# Nanobody design against a cupin domain-containing protein

Target, a cupin domain-containing protein: MENKLCCLNLNDMACIPMLPGAKARFIHSKNMSLVYWDFEAGAGMTEHTHPHEQILNLLEGSFEMNVGGHTLRLEAGAVLVIPPHVPHSGKALTACRALDVFYPVREDFQNLQAEYELQVKGRG

Starting nanobody, numbered sequentially along the chain: QVQLQESGGGLVQAGGSLRLSCAASGSVDRIFNMGWYRQAPGKQREFVAISLGSYLGYAGSVKGRFTISRDNAKNTVYLQMNSLEPEDTAVYYCNVIYNDKDYWGQGTQVTVSA

All structures and binding outcomes here are computed predictions, not measurements.

Step 1. The R30H, Y55F variant looks like neither a better nor a worse predicted binder than the starting design, which remains the current lead. In CDR1, His30 hydrogen-bonds to and rests against target Gln119, which Arg30 holds through a backbone hydrogen bond. In CDR2, Phe55 covers target Asp108, Phe109 and Leu112 as Tyr55 does, suggesting the hydroxyl is dispensable. Binder Asp29 also gains a salt bridge to target Arg123.

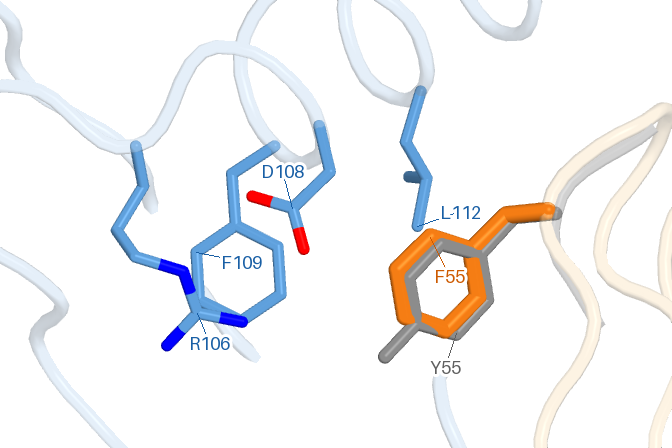
Y55F beside target Asp108, Phe109 and Leu112, with the old side chain gray, the new one orange and target residues blue. Dashes in these pictures mark polar contacts in a single prediction; the text follows the consensus of the predictions, so the two can differ.

Step 2. For F32R with G53D, the predicted call is sharply reduced binding. In the current lead, Phe32 of CDR1 lies against target helix residues Leu112, Glu115, Tyr116 and Gln119, while Gly53 of CDR2 grazes Glu115. The variant cannot be placed reliably on the target. Losing the ring could be responsible, as could putting an aspartate near a glutamate.

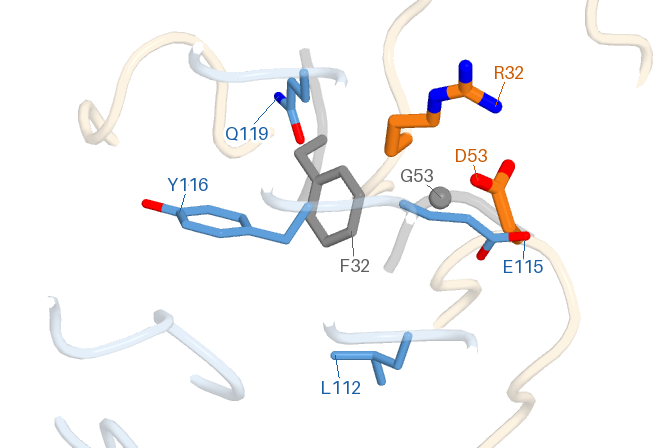
F32R and G53D with target Leu112, Glu115, Tyr116 and Gln119.

Step 3. With N33Y, Y55F and D102E, the binder's modelled hold loosens. In CDR1, Tyr33 gives up Asn33's hydrogen bond to the backbone of target Pro17 and lies over Met18, Leu19 and Pro20, while binder Ile97 loses contact with Leu19. Binder Phe55 keeps the same partners, and Glu102 in CDR3 stays on target Pro20 and adds a hydrogen bond to the Gly21 backbone. Crowding by the new tyrosine is a plausible but unconfirmed cause.

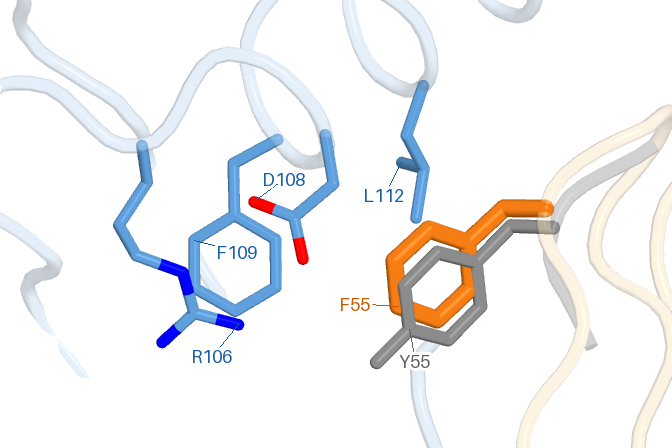
Y55F with target Arg106, Asp108, Phe109 and Leu112.

Step 4. The predicted consequence of I31V, F32L and N33T is greatly weakened binding, with no dependable bound structure. Of these CDR1 residues, Ile31 only brushes target Gln119, so the likelier losses are Phe32's broad face on the helix and Asn33's hydrogen bond to target Pro17.

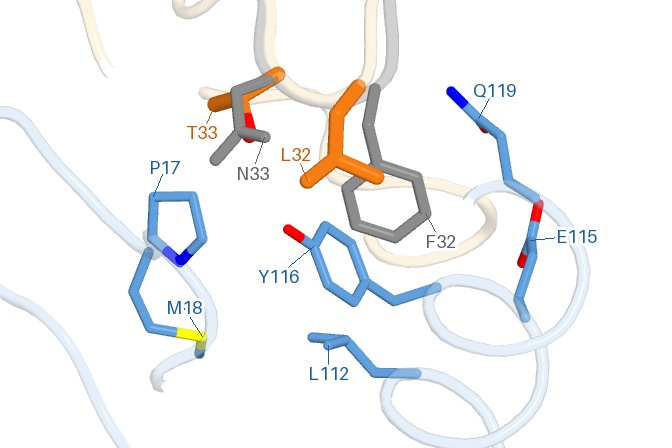
F32L and N33T laid onto the earlier design's pose, near target Pro17, Leu112 and Tyr116.

Step 5. The I97V variant's computed grip is far looser than the current lead's. Ile97 in CDR3 nestles against target Pro17, Leu19 and Pro20, a nonpolar patch where a strand runs into a loop. Valine is just one carbon smaller, yet no convincing complex forms in the model, suggesting that this patch needs isoleucine's full reach.

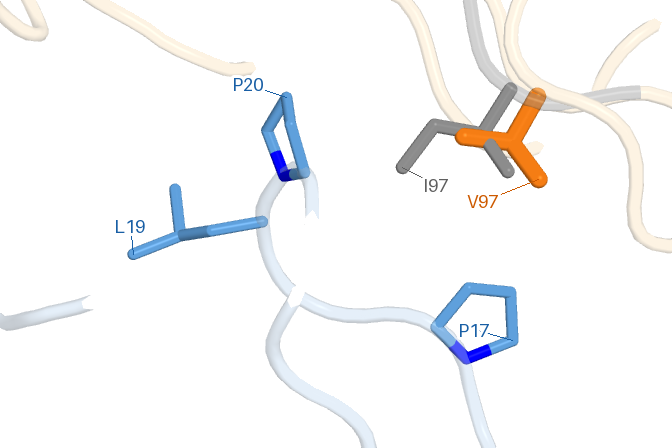
I97V with target Pro17, Leu19 and Pro20.

Step 6. The D29L, F32Y, Y98I variant looks like a much worse predicted binder, and its placement is uncertain. Neither Asp29 in CDR1 nor Tyr98 in CDR3 makes lasting contact with the target, though both might shape their loops. Alternatively, the hydroxyl added at binder position 32 may fit poorly against the target helix.

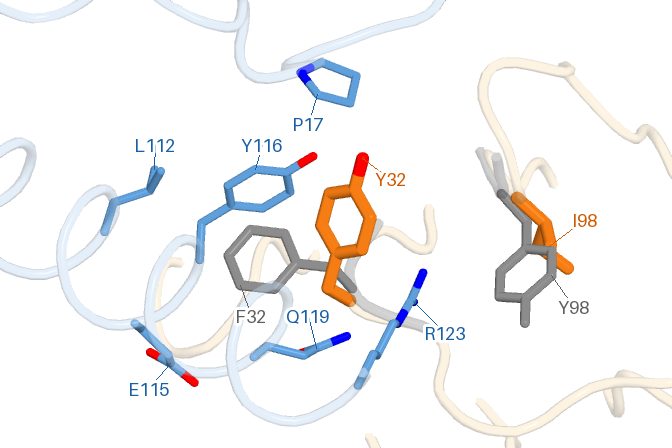
F32Y and Y98I laid onto the earlier design's pose, near target Pro17, Tyr116 and Gln119.

Step 7. For G57E, the predicted call is enhanced binding, and the variant becomes the current lead. Gly57 in CDR2 has no stable partner, whereas glutamate reaches just far enough to skim target loop residues Thr46 and His48. Both can donate hydrogen bonds to a carboxylate, which may help, although such light contacts explain the gain only partly.

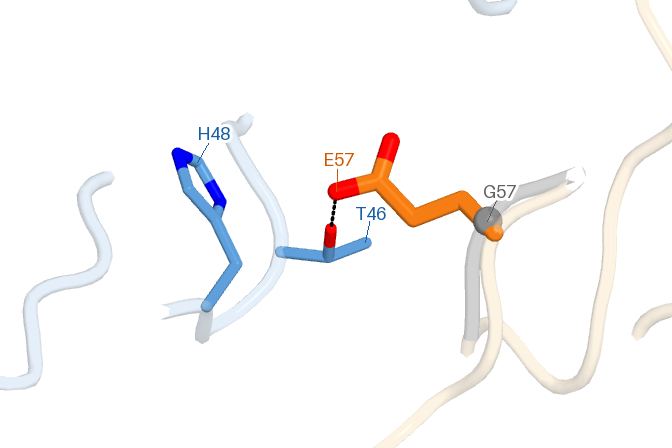
G57E with target Thr46 and His48.

Step 8. With I50E, L52S and I97T, the predicted hold loosens drastically, and no reliable binding mode emerges. In the current lead, CDR2's Ile50 meets target Leu19, its neighbor Leu52 meets target Met18 and Leu112, and binder Ile97 covers the patch around Leu19. All three replacements are polar or charged, which probably strips the interface of its hydrophobic center.

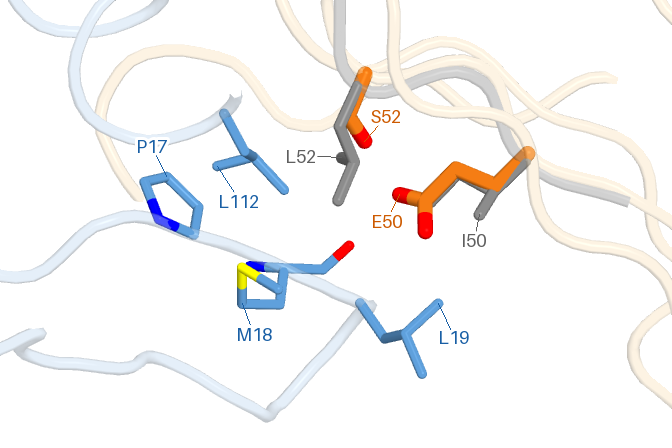
L52S and I50E laid onto the earlier design's pose, near target Met18, Leu19 and Leu112.

Step 9. The expected consequence of R30T, F32V and I97V is much weaker binding, without a trustworthy complex. Binder Arg30 normally leans on target Gln119, and threonine has less reach. The valines shrink the side chains facing the target's helix and strand, and step 5 suggests that I97V alone could account for the drop.

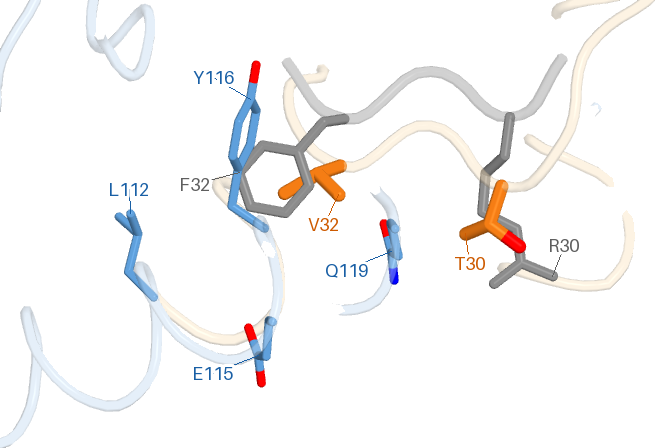
F32V and R30T with target Leu112, Glu115, Tyr116 and Gln119.

Step 10. The F32M variant's modelled grip is far looser than before. Methionine still reaches target Leu112, Tyr116 and Gln119 but loses Glu115. A flexible chain may cover the helix less well than a flat ring in this background, though the contact change is small for so large a loss.

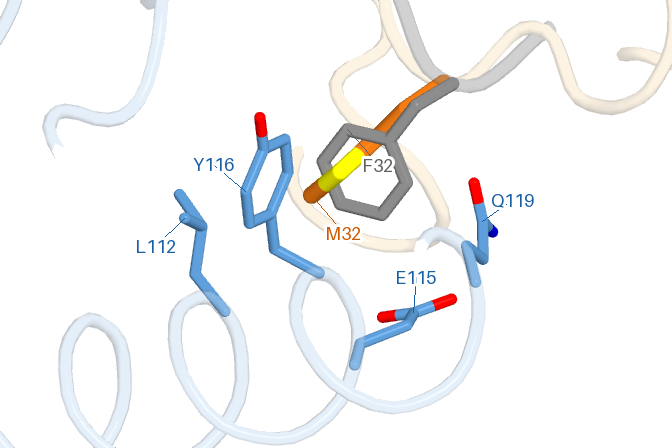
F32M with target Leu112, Glu115, Tyr116 and Gln119.

Step 11. The V28T, L52A, I97F variant looks like a far poorer binder in the prediction, which finds no settled orientation. Val28 in CDR1 has no regular target partner. Alanine probably cannot span target Met18 and Leu112 as binder Leu52 does, and phenylalanine may be too bulky for Ile97's place on the target strand.

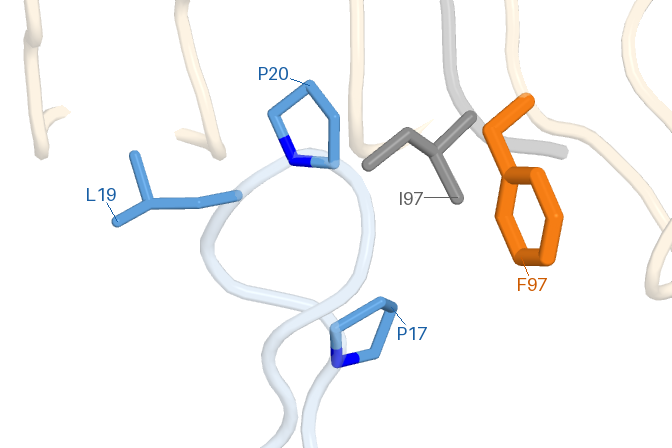
I97F with target Pro17, Leu19 and Pro20.

Step 12. For I97D, the predicted call is severely reduced binding. Aspartate keeps contact with target Pro17 but loses Leu19 and Pro20, and binder Arg30 no longer rests against target Gln119. A short, charged side chain likely pays to shed water here, with little on the nonpolar patch to compensate.

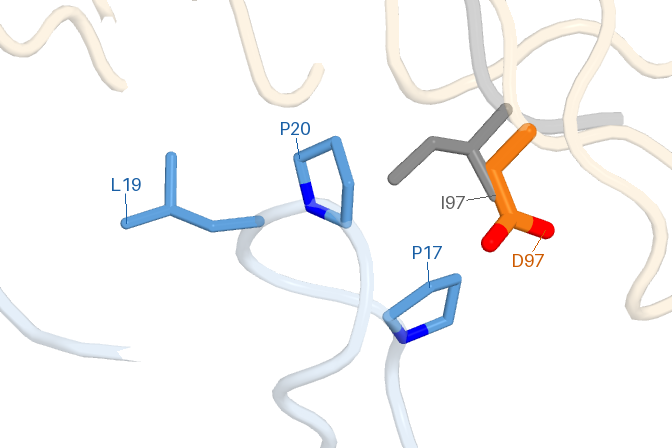
I97D with target Pro17, Leu19 and Pro20.

Step 13. With F32M, S54H and I97L, the computed hold loosens greatly, leaving the bound arrangement unclear. F32M is already costly alone in this background. Histidine also removes the Ser54 hydroxyl with which CDR2 hydrogen-bonds to target Glu115, and leucine moves the side-chain branch facing the target strand. Their separate effects are unknown.

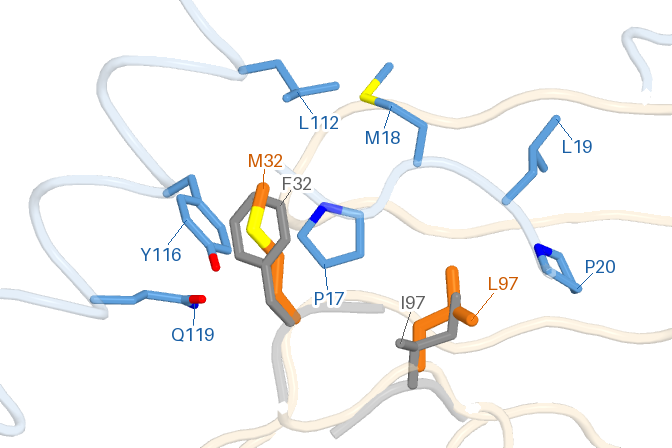
F32M and I97L with target Pro17, Leu19, Pro20, Leu112 and Tyr116.

Step 14. The predicted consequence of I50V, L52I and Y58L is strengthened binding, and all three CDR2 mutations join G57E in the current lead. Their partners stay the same: Val50 sits on target Leu19, Ile52 spans target Met18 and Leu112, and Leu58 only grazes target Glu47. The reshaped nonpolar side chains may fit more snugly, but the contacts do not explain the gain.

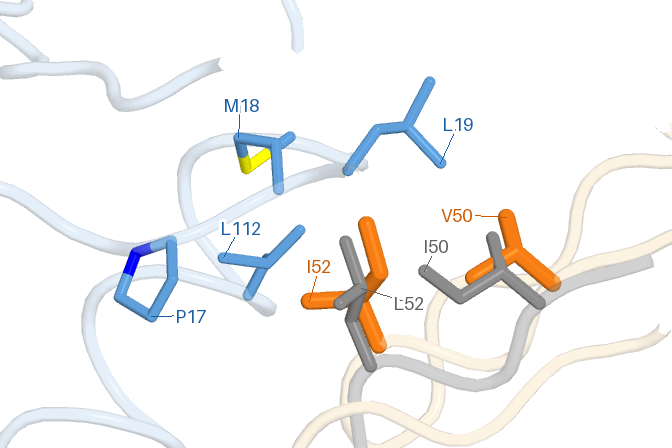
L52I and I50V with target Met18, Leu19 and Leu112.

Step 15. The F32M, N95V variant's predicted grip is tighter than before, making it the current lead. Met32 lies against target Glu115, Tyr116 and Gln119 but lacks the ring's contact with Leu112. Val95 in CDR3, like Asn95, only brushes target Pro20, and binder Glu57 loses a hydrogen bond to target Thr46. These contacts do not explain the contrast with step 10. Valine may better suit the nonpolar surroundings, or the remodelled CDR2 may make methionine acceptable.

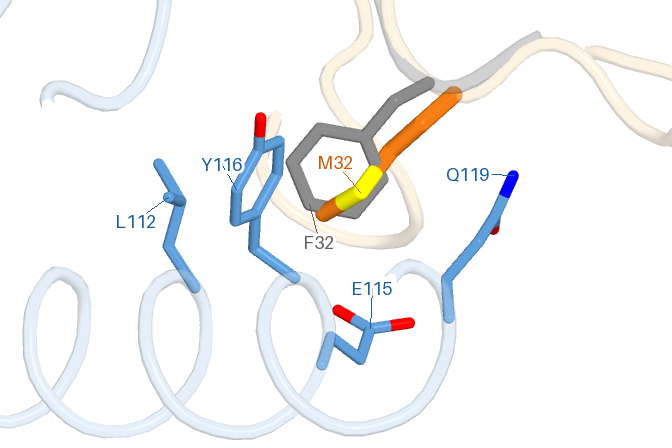
F32M with target Leu112, Glu115, Tyr116 and Gln119.

Step 16. The I52G, G53L variant looks like a much worse predicted binder, with no credible docked structure. Glycine removes the side chain bridging target Met18 and Leu112, while leucine adds bulk where binder Gly53 skirts target Glu115. Either could spoil the fit, and moving the glycine may also reshape CDR2.

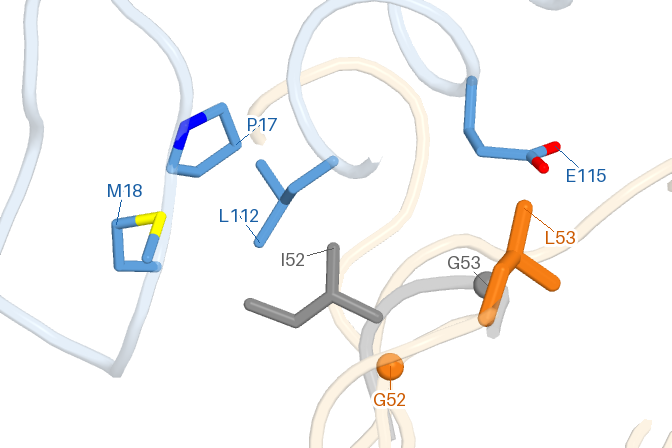
I52G and G53L with target Met18, Leu112 and Glu115.

Step 17. For S54R, the predicted call is essentially unchanged binding, so the current lead keeps serine. Arginine preserves the backbone hydrogen bond to target Glu115 and lies alongside that residue, but loses serine's side-chain hydrogen bond. Despite the opposite charges, no salt bridge appears.

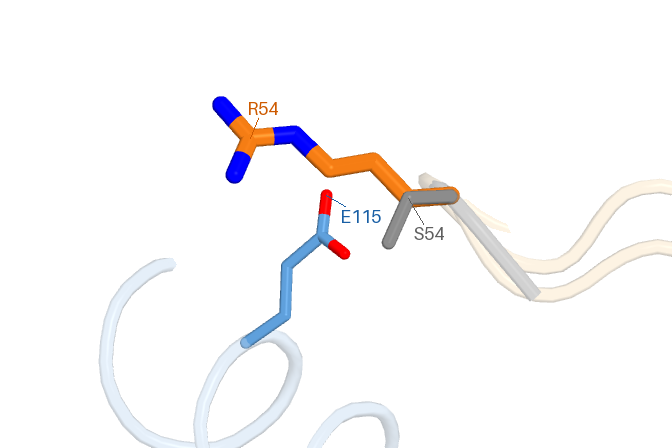
S54R with target Glu115.

The best design comes from step 15. It carries F32M, I50V, L52I, G57E, Y58L and N95V and is predicted to bind far better than the start. In its confidently modelled interface, binder Glu57 hydrogen-bonds to target His48, and binder Gln44 to target Lys91.

Final sequence: QVQLQESGGGLVQAGGSLRLSCAASGSVDRIMNMGWYRQAPGKQREFVAVSIGSYLELAGSVKGRFTISRDNAKNTVYLQMNSLEPEDTAVYYCVVIYNDKDYWGQGTQVTVSA

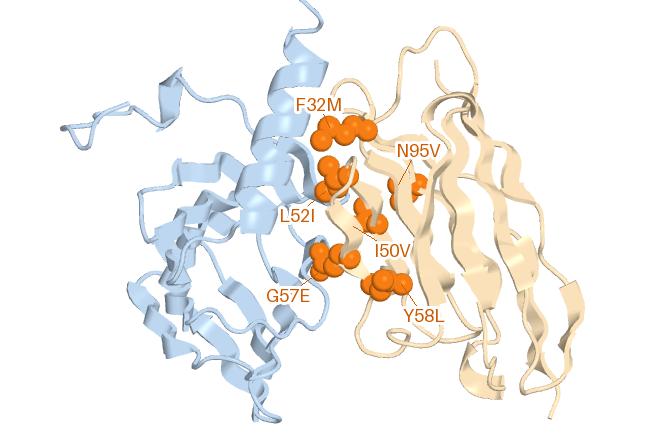
The final complex, with the target pale blue, the binder pale orange and side chains that differ from the start as orange spheres.

The predictions favor close nonpolar packing over target Pro17 to Pro20 and Leu112. The binder supplies this with isoleucine at 97 and branched aliphatic residues at 50 and 52, backed by Tyr55 and framework rings Tyr37, Phe47 and Trp104. Against the target helix, binder position 32 suits phenylalanine, with methionine favored only alongside Val95 and the remodelled CDR2. Around this core, the favored design has Asn33 bonding to the target strand's backbone, Glu57 reaching the target's polar loop, and backbone hydrogen bonds from positions 30 and 54, where some side-chain variation is tolerated. The predictions argue against shrinking or charging binder Ile97. On the weaker evidence of combined mutations, they also disfavor small or polar residues at 52, charge at 50, and replacing Asn33 or Gly53.